Scientist: Let's start with the two chains. The target is the RNA polymerase sigma factor SigM from Bacteroidota, possibly one domain of it: MNSTYKSDQFLAVVQANKGIIYKVANSYCKDAEDRKDLVQEIIVQLWKSFDNYNERFAYSTWIYKIALNVSISSFRRESRRKEVNGPITDSILFFEDQSEDGREEEISLLQKFIQELRELERALMLLYLDEKSYKEIAEIVGISETNVATKISRIKKILKQKFEQYNRG
The binder is a minibinder of 87 residues, and its starting sequence is: MSKEEYKKAVLEYLPIIVEAARKGNFDEKVLEIFSSLIELIEEYGNEKDKSYADMLRDVYEKVKSGNYSKSAYDLIVLISNMIKRDL

Colleague: Sigma factors guide RNA polymerase to promoters. The binder's helices 3 and 4 cover a mostly helical site: Tyr5 to Leu11 at one end, and a stretch from Glu33 to Lys48 that mixes charged residues with Ile43, Val44 and Trp47. Structures and outcomes here are all computed; no affinity has been measured.

Scientist: The first candidate carries Asp74→Ile + Arg85→Glu. Asp74, on the binder's helix 4, only grazes the target's Leu11. Arg85, on the same helix, forms salt bridges with the target's Glu33 and Asp37, hydrogen-bonds to the backbone of Glu33, and packs against Lys36. How does it fare?

Colleague: Predicted affinity decreases sharply, so the starting design stays the best design so far. The model gives no reliable placement, so there are no new contacts to read. A likely factor is that Glu85 would put negative charge where Arg85 had been pairing with acids, but the two changes aren't separated.

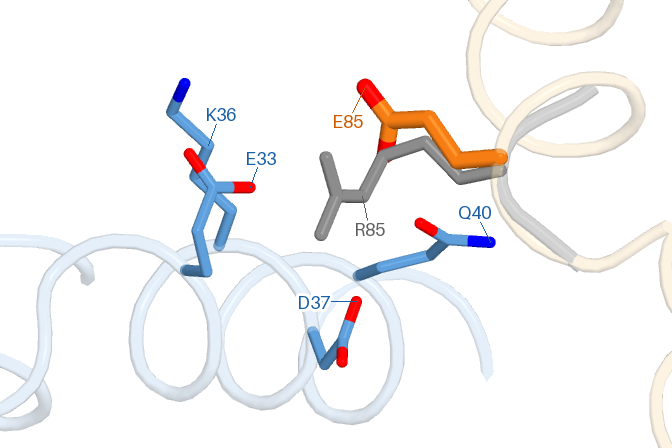
Close-up of Arg85→Glu laid onto the earlier design's pose, with the old side chain gray, the new one orange and the target's Glu33, Lys36, Asp37 and Gln40 blue. Throughout, dashed lines are the polar contacts of just the one model drawn; the text counts only contacts that most of the models share.

Scientist: Next, Tyr52→His + Asp74→Pro, on the same starting design. Tyr52, on the binder's helix 3, hydrogen-bonds to the target's Gln40 and packs on Val44. Asp74 is the residue that grazes Leu11. What happens?

Colleague: This is a far poorer predicted binder, and it is not carried forward. Again the modelled pose can't be trusted. Proline tends to disrupt helices, which may matter at position 74, while His52 offers a smaller ring than tyrosine. The pair can't tell us which change hurts.

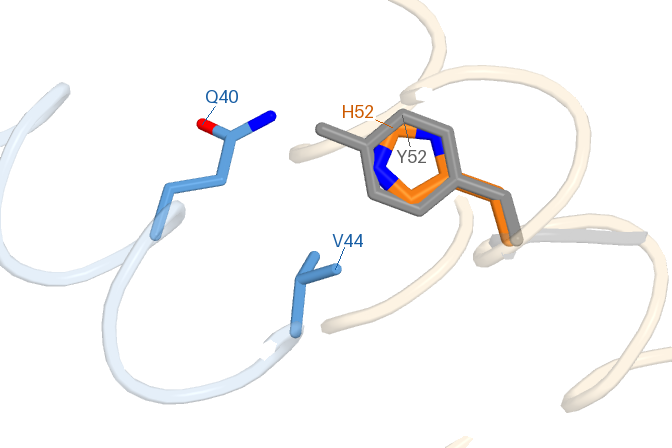
Close-up of Tyr52→His laid onto the earlier design's pose, with the target's Gln40 and Val44.

Scientist: Now Asp58→Met + Arg85→Asn. Asp58, on helix 3, hydrogen-bonds to the target's Ser7, both side chain and backbone, and packs on Lys6 and Ser7. Arg85 has the contacts we went through. Does the candidate hold up?

Colleague: It doesn't; predicted affinity falls a long way, and the starting design remains the one to build on. No dependable interface is modelled. Methionine can't replace aspartate's charge or its side-chain hydrogen bonds, and asparagine has no charge to offer the target's acids. Either loss could plausibly contribute.

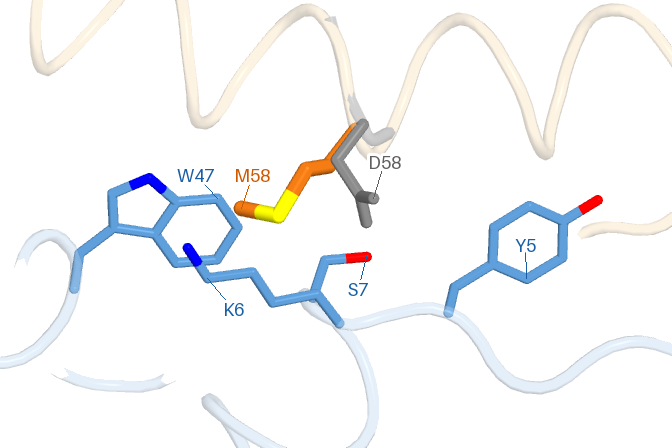
Close-up of Asp58→Met laid onto the earlier design's pose, with the target's Tyr5, Lys6, Ser7 and Trp47.

Scientist: Ser51→Ala + Asp54→His moves to the middle of helix 3. Ser51 makes slight contact with the target's Val44, Trp47 and Lys48, and Asp54 hydrogen-bonds to Trp47. What do the predictions say?

Colleague: They put it well below the best design so far, which therefore doesn't change. Without a credible pose, the contacts can't explain the drop. His54 is bulkier than the aspartate it replaces and may fit poorly beside Trp47, but that is only a guess.

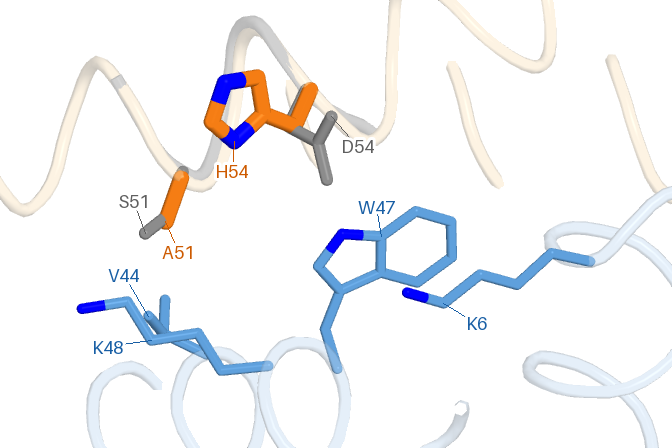
Close-up of Ser51→Ala and Asp54→His laid onto the earlier design's pose, with the target's Lys6, Val44, Trp47 and Lys48.

Scientist: Then Lys48→Arg + Leu78→Met. Lys48, on helix 3, just reaches the target's Val44, and Leu78, on helix 4, has no steady contact. Which way does this go?

Colleague: Predicted affinity increases, and this candidate becomes the best design so far. Arg48 now forms salt bridges with the target's Asp37 and Glu41 and packs on Val44. Met78 still touches nothing steadily, so the arginine is the likelier source of the gain, though the two come together. There is a cost: Arg85 loses its salt bridge with Asp37, and the binder's Asp86 now sits near that same acid.

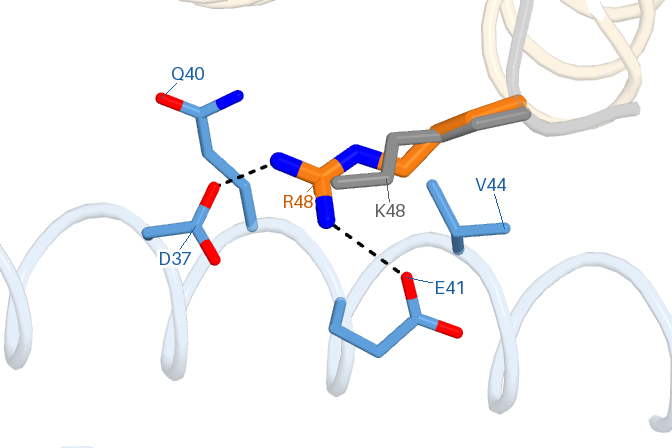
Close-up of Lys48→Arg, with the target's Asp37, Gln40, Glu41 and Val44.

Scientist: Working from that design, take Val59→Ala + Met78→Phe. Val59 brushes the target's Ser7, and Met78 has no steady contact. Does either position matter?

Colleague: The pair does: it is a much poorer predicted binder, and it is dropped. The pose is unreliable, and the earlier contacts were too slight to account for so large a fall. I'd leave the cause open.

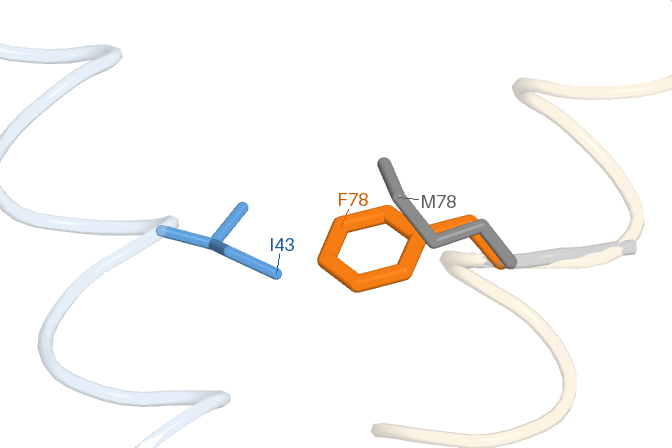
Close-up of Met78→Phe laid onto the earlier design's pose, with the target's Ile43.

Scientist: What about Arg48→Lys + Asp54→Glu? Arg48 holds the salt bridges to the target's Asp37 and Glu41, and Asp54 both hydrogen-bonds to Trp47 and packs on it.

Colleague: Predicted affinity decreases, though not drastically, and Arg48 and Asp54 stay. Lys48 has no steady contact in the model, while Glu54 keeps both the hydrogen bond and the packing. Arg85 regains its salt bridge with Asp37, and Asp86 is no longer close to that acid, yet the candidate still ranks lower. The loss at position 48 is the probable reason.

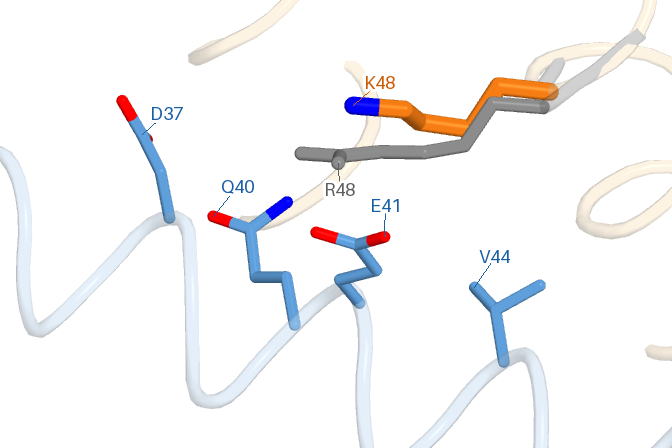
Close-up of Arg48→Lys, with the target's Asp37, Gln40, Glu41 and Val44.

Scientist: Next is Glu47→Asp + Leu75→Phe. Glu47 has no steady contact; Leu75, on helix 4, packs on the target's Ser7 and Leu11. Is there anything to gain?

Colleague: There is: this is a better predicted binder, and both changes are carried forward. Phe75 packs on Ser7, Phe10, Leu11 and Trp47, a wider set than leucine reached. Asp47 still touches nothing steadily, so the larger aromatic side chain probably accounts for the gain. Asp54 stops packing on Trp47 but keeps its hydrogen bond.

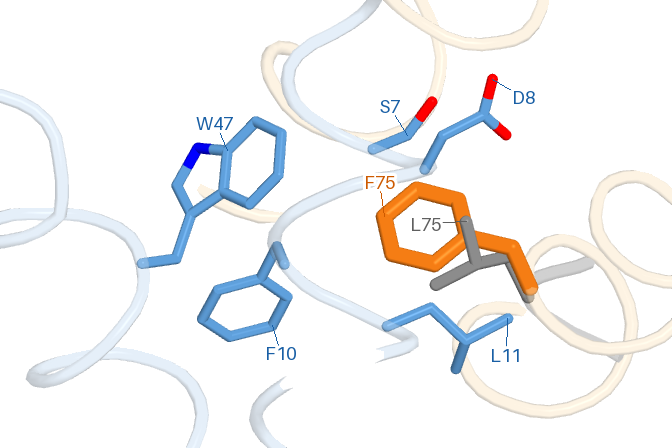
Close-up of Leu75→Phe, with the target's Ser7, Asp8, Phe10, Leu11 and Trp47.

Scientist: Now three at once: Ser51→Thr + Asp54→Ser + Arg85→Phe. Ser51 lightly touches the target's Val44 and Lys48, and Asp54 hydrogen-bonds to Trp47. Arg85 pairs with Glu33, packs on Lys36 and Gln40, and hydrogen-bonds to Gln40 and the backbone of Glu33. What becomes of all that?

Colleague: Predicted affinity increases again, and the triple change is the best design so far. Thr51 packs on Val44, Trp47 and Lys48, and Ser54 retains the hydrogen bond to Trp47. Phe85 gives up the salt bridge and hydrogen bonds but packs on Lys36, Asp37 and Gln40. My inference is that the added packing outweighs the lost polar contacts, but no single change can take the credit.

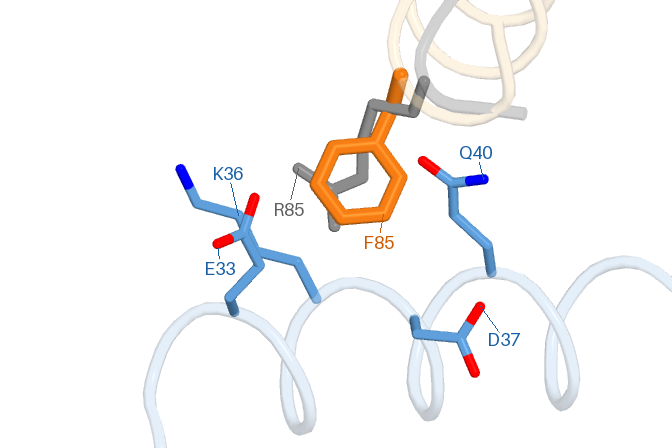
Close-up of Arg85→Phe, with the target's Glu33, Lys36, Asp37 and Gln40.

Scientist: On that background, consider Met55→Ile + Asp58→Thr. Met55 packs on the target's Trp47. Asp58 now hydrogen-bonds to the backbone of Lys6 and Ser7 and to the Ser7 side chain, and packs on both residues and Trp47. Can threonine's hydroxyl stand in?

Colleague: Not in this pairing. The candidate ranks far below its parent, which is kept, and the predicted interface is too uncertain to read. Threonine is polar but uncharged and shorter than aspartate, so it may not sustain the same bonds. Ile55 could also be at fault.

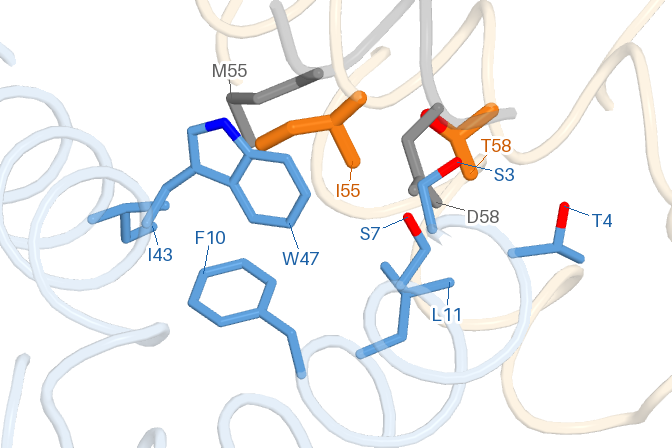
Close-up of Met55→Ile and Asp58→Thr, with the target's Ser3, Thr4, Ser7, Phe10, Leu11, Ile43 and Trp47.

Scientist: Asp58→Trp + Met78→Phe tries bulk instead. Asp58 has the same hydrogen bonds and packing as before, and Met78 now grazes the target's Leu11. Does size help?

Colleague: Predicted affinity drops steeply, so neither change is kept. This time the contacts can be read. Trp58 packs on Ser3, Lys6, Ser7 and Trp47, and Phe78 on Leu11 and Ile43. But aspartate's hydrogen bonds are gone, along with Ser54's to Trp47 and Ser65's to Tyr5, and Lys62 no longer packs on Tyr5. The extra packing seems not to make up for those polar losses.

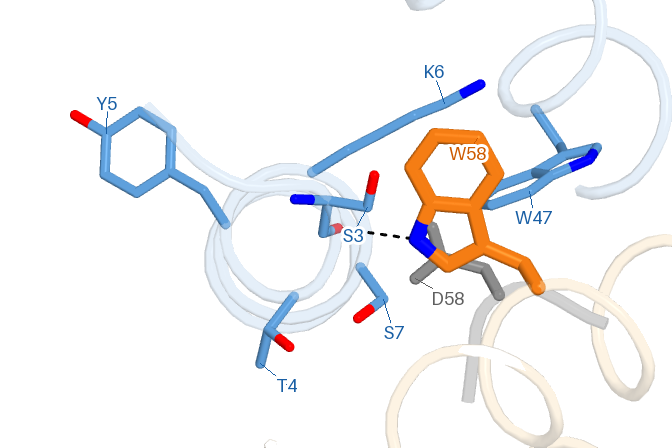
Close-up of Asp58→Trp, with the target's Ser3, Thr4, Tyr5, Lys6, Ser7 and Trp47.

Scientist: Next, Arg48→Thr + Lys62→Glu. Arg48 bridges to the target's Asp37 and Glu41, hydrogen-bonds to the backbone of Asp37 and packs on Val44. Lys62, also on helix 3, forms a salt bridge with Asp8 and packs on Asp8 and Tyr5. What is the result?

Colleague: A far poorer predicted binder, leaving the best design so far in place. No trustworthy pose emerges. Both changes remove positive charge facing target acids, and Glu62 would set a negative charge near Asp8, so repulsion is a reasonable suspicion.

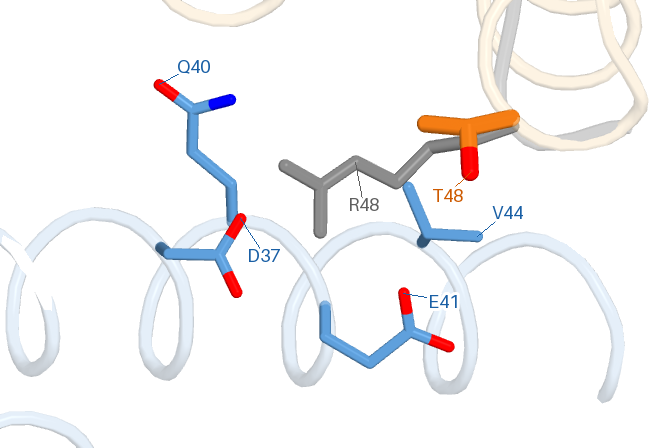
Close-up of Arg48→Thr laid onto the earlier design's pose, with the target's Asp37, Gln40, Glu41 and Val44.

Scientist: Asp58→Met + Asp74→Trp returns to two familiar positions. Asp58 still bonds to Lys6 and Ser7, and Asp74 still only skims the target's Leu11. Does methionine do better on this background?

Colleague: No, predicted affinity again decreases by a wide margin, and both aspartates remain. The model doesn't commit to an interface. Met58 lacks the charge and hydrogen-bonding side chain of aspartate, which fits the drop, though Trp74 may share the blame.

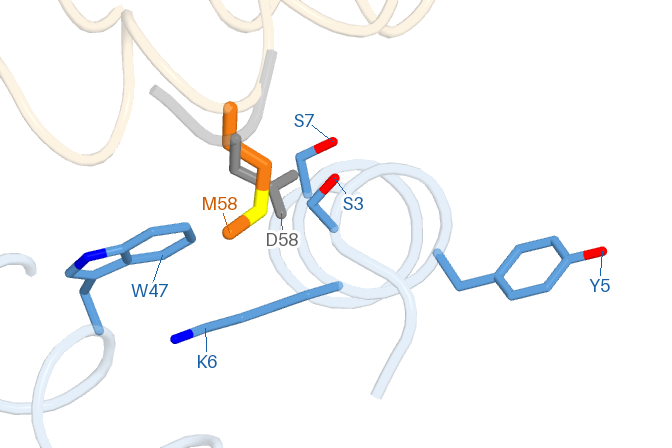
Close-up of Asp58→Met, with the target's Ser3, Tyr5, Lys6, Ser7 and Trp47.

Scientist: How about Met78→Ser + Phe85→Leu? Met78 touches Leu11 lightly, and Phe85 packs on the target's Lys36, Asp37 and Gln40.

Colleague: It is a poorer predicted binder, by a moderate step, and Met78 and Phe85 stay. Leu85 packs only on Gln40, and Ser78 has no steady contact. Leucine is smaller than phenylalanine and not aromatic, which probably explains the narrower packing, but the serine could add to the loss.

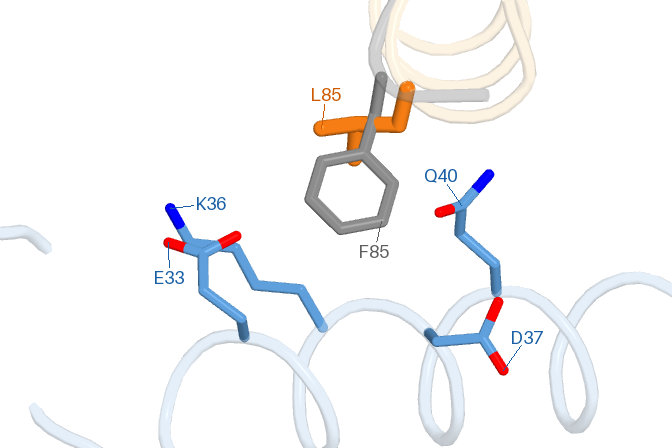
Close-up of Phe85→Leu, with the target's Glu33, Lys36, Asp37 and Gln40.

Scientist: Then Met55→Phe + Asp58→Gln. Met55 packs on Trp47, and Asp58 has its bonds to Lys6 and Ser7. Glutamine is at least polar; is that enough?

Colleague: Apparently not here: predicted affinity collapses, and the parent design is retained. There is no dependable pose to compare. Glutamine is longer than aspartate and carries no charge, either of which may count against it, while Phe55 might crowd Trp47.

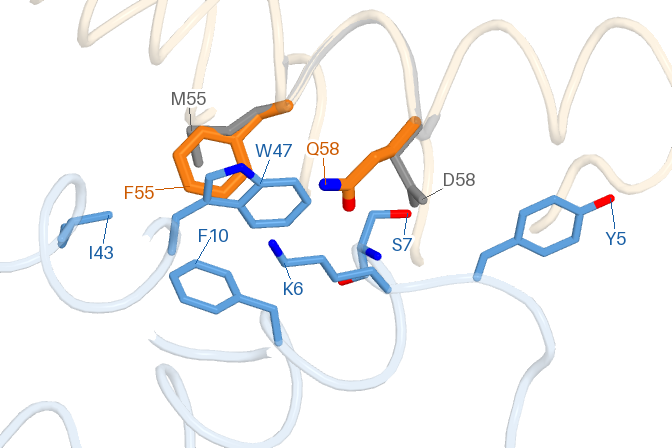
Close-up of Met55→Phe and Asp58→Gln laid onto the earlier design's pose, with the target's Tyr5, Lys6, Ser7, Phe10, Ile43 and Trp47.

Scientist: And Arg48→Val + Glu61→Phe? Arg48 has its salt bridges to Asp37 and Glu41, its backbone hydrogen bond at Asp37 and its packing on Val44. Glu61, on helix 3, barely reaches the target's Tyr5.

Colleague: This one is much weaker by prediction and goes no further. Val48 only skims Val44, and Phe61 reaches Tyr5 no better than glutamate did. Asn67 picks up a hydrogen bond to Tyr5, but that doesn't rescue the candidate. Losing the charge at position 48 is the likeliest cause.

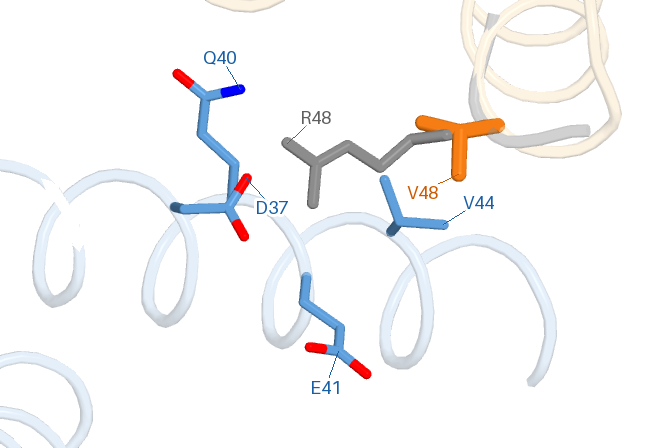
Close-up of Arg48→Val, with the target's Asp37, Gln40, Glu41 and Val44.

Scientist: So which design stands at the end?

Colleague: The one with Ser51→Thr + Asp54→Ser + Arg85→Phe, built on the earlier Lys48→Arg, Leu78→Met, Glu47→Asp and Leu75→Phe. It is a far better predicted binder than the starting design, and its modelled interface is confident. Its sequence is: MSKEEYKKAVLEYLPIIVEAARKGNFDEKVLEIFSSLIELIEEYGNDRDKTYASMLRDVYEKVKSGNYSKSAYDFIVMISNMIKFDL

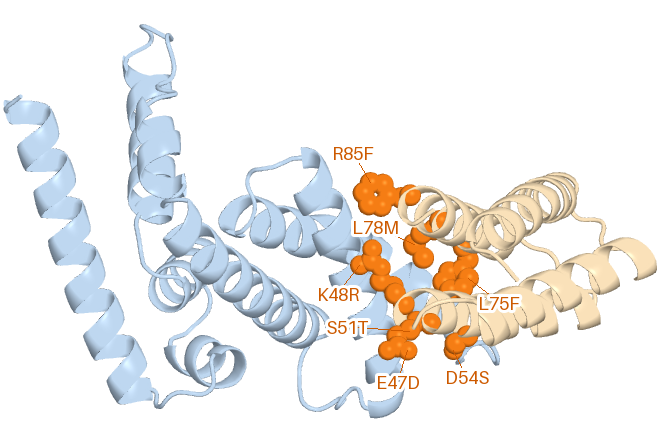
The whole final complex, with the target pale blue, the binder pale orange, and the side chains that differ from the start shown as orange spheres.

Scientist: What does this target want from a binder?

Colleague: The predictions favor a positive charge at position 48, specifically arginine, to meet the target's Asp37 and Glu41; lysine, threonine and valine all rank lower there, each alongside another change. They favor aspartate at 58, bonded to Lys6 and Ser7. Methionine, threonine, tryptophan and glutamine all come with large drops, though never tested alone.

Scientist: And the packing positions?

Colleague: A broad aromatic looks best at 75, against Ser7, Phe10, Leu11 and Trp47, and at 85, against Lys36, Asp37 and Gln40. At 85, arginine also works in the earlier designs, whereas glutamate, asparagine and leucine appear only in candidates that lose ground. Small polar residues suit 51 and 54 beside Trp47. Keeping Tyr52, Met55 and Lys62 is the safer course, since every candidate that changes them falls far, always with a partner change.

Scientist: What should be avoided?

Colleague: Negative charge facing the target's acids, and giving up Asp58's hydrogen bonds for bulk. Be wary of changing Asp74 too: its contact is slight, yet isoleucine, proline and tryptophan all appear in candidates that drop sharply, for reasons the contacts don't show. All of this is prediction, and whether any of these designs binds remains unknown.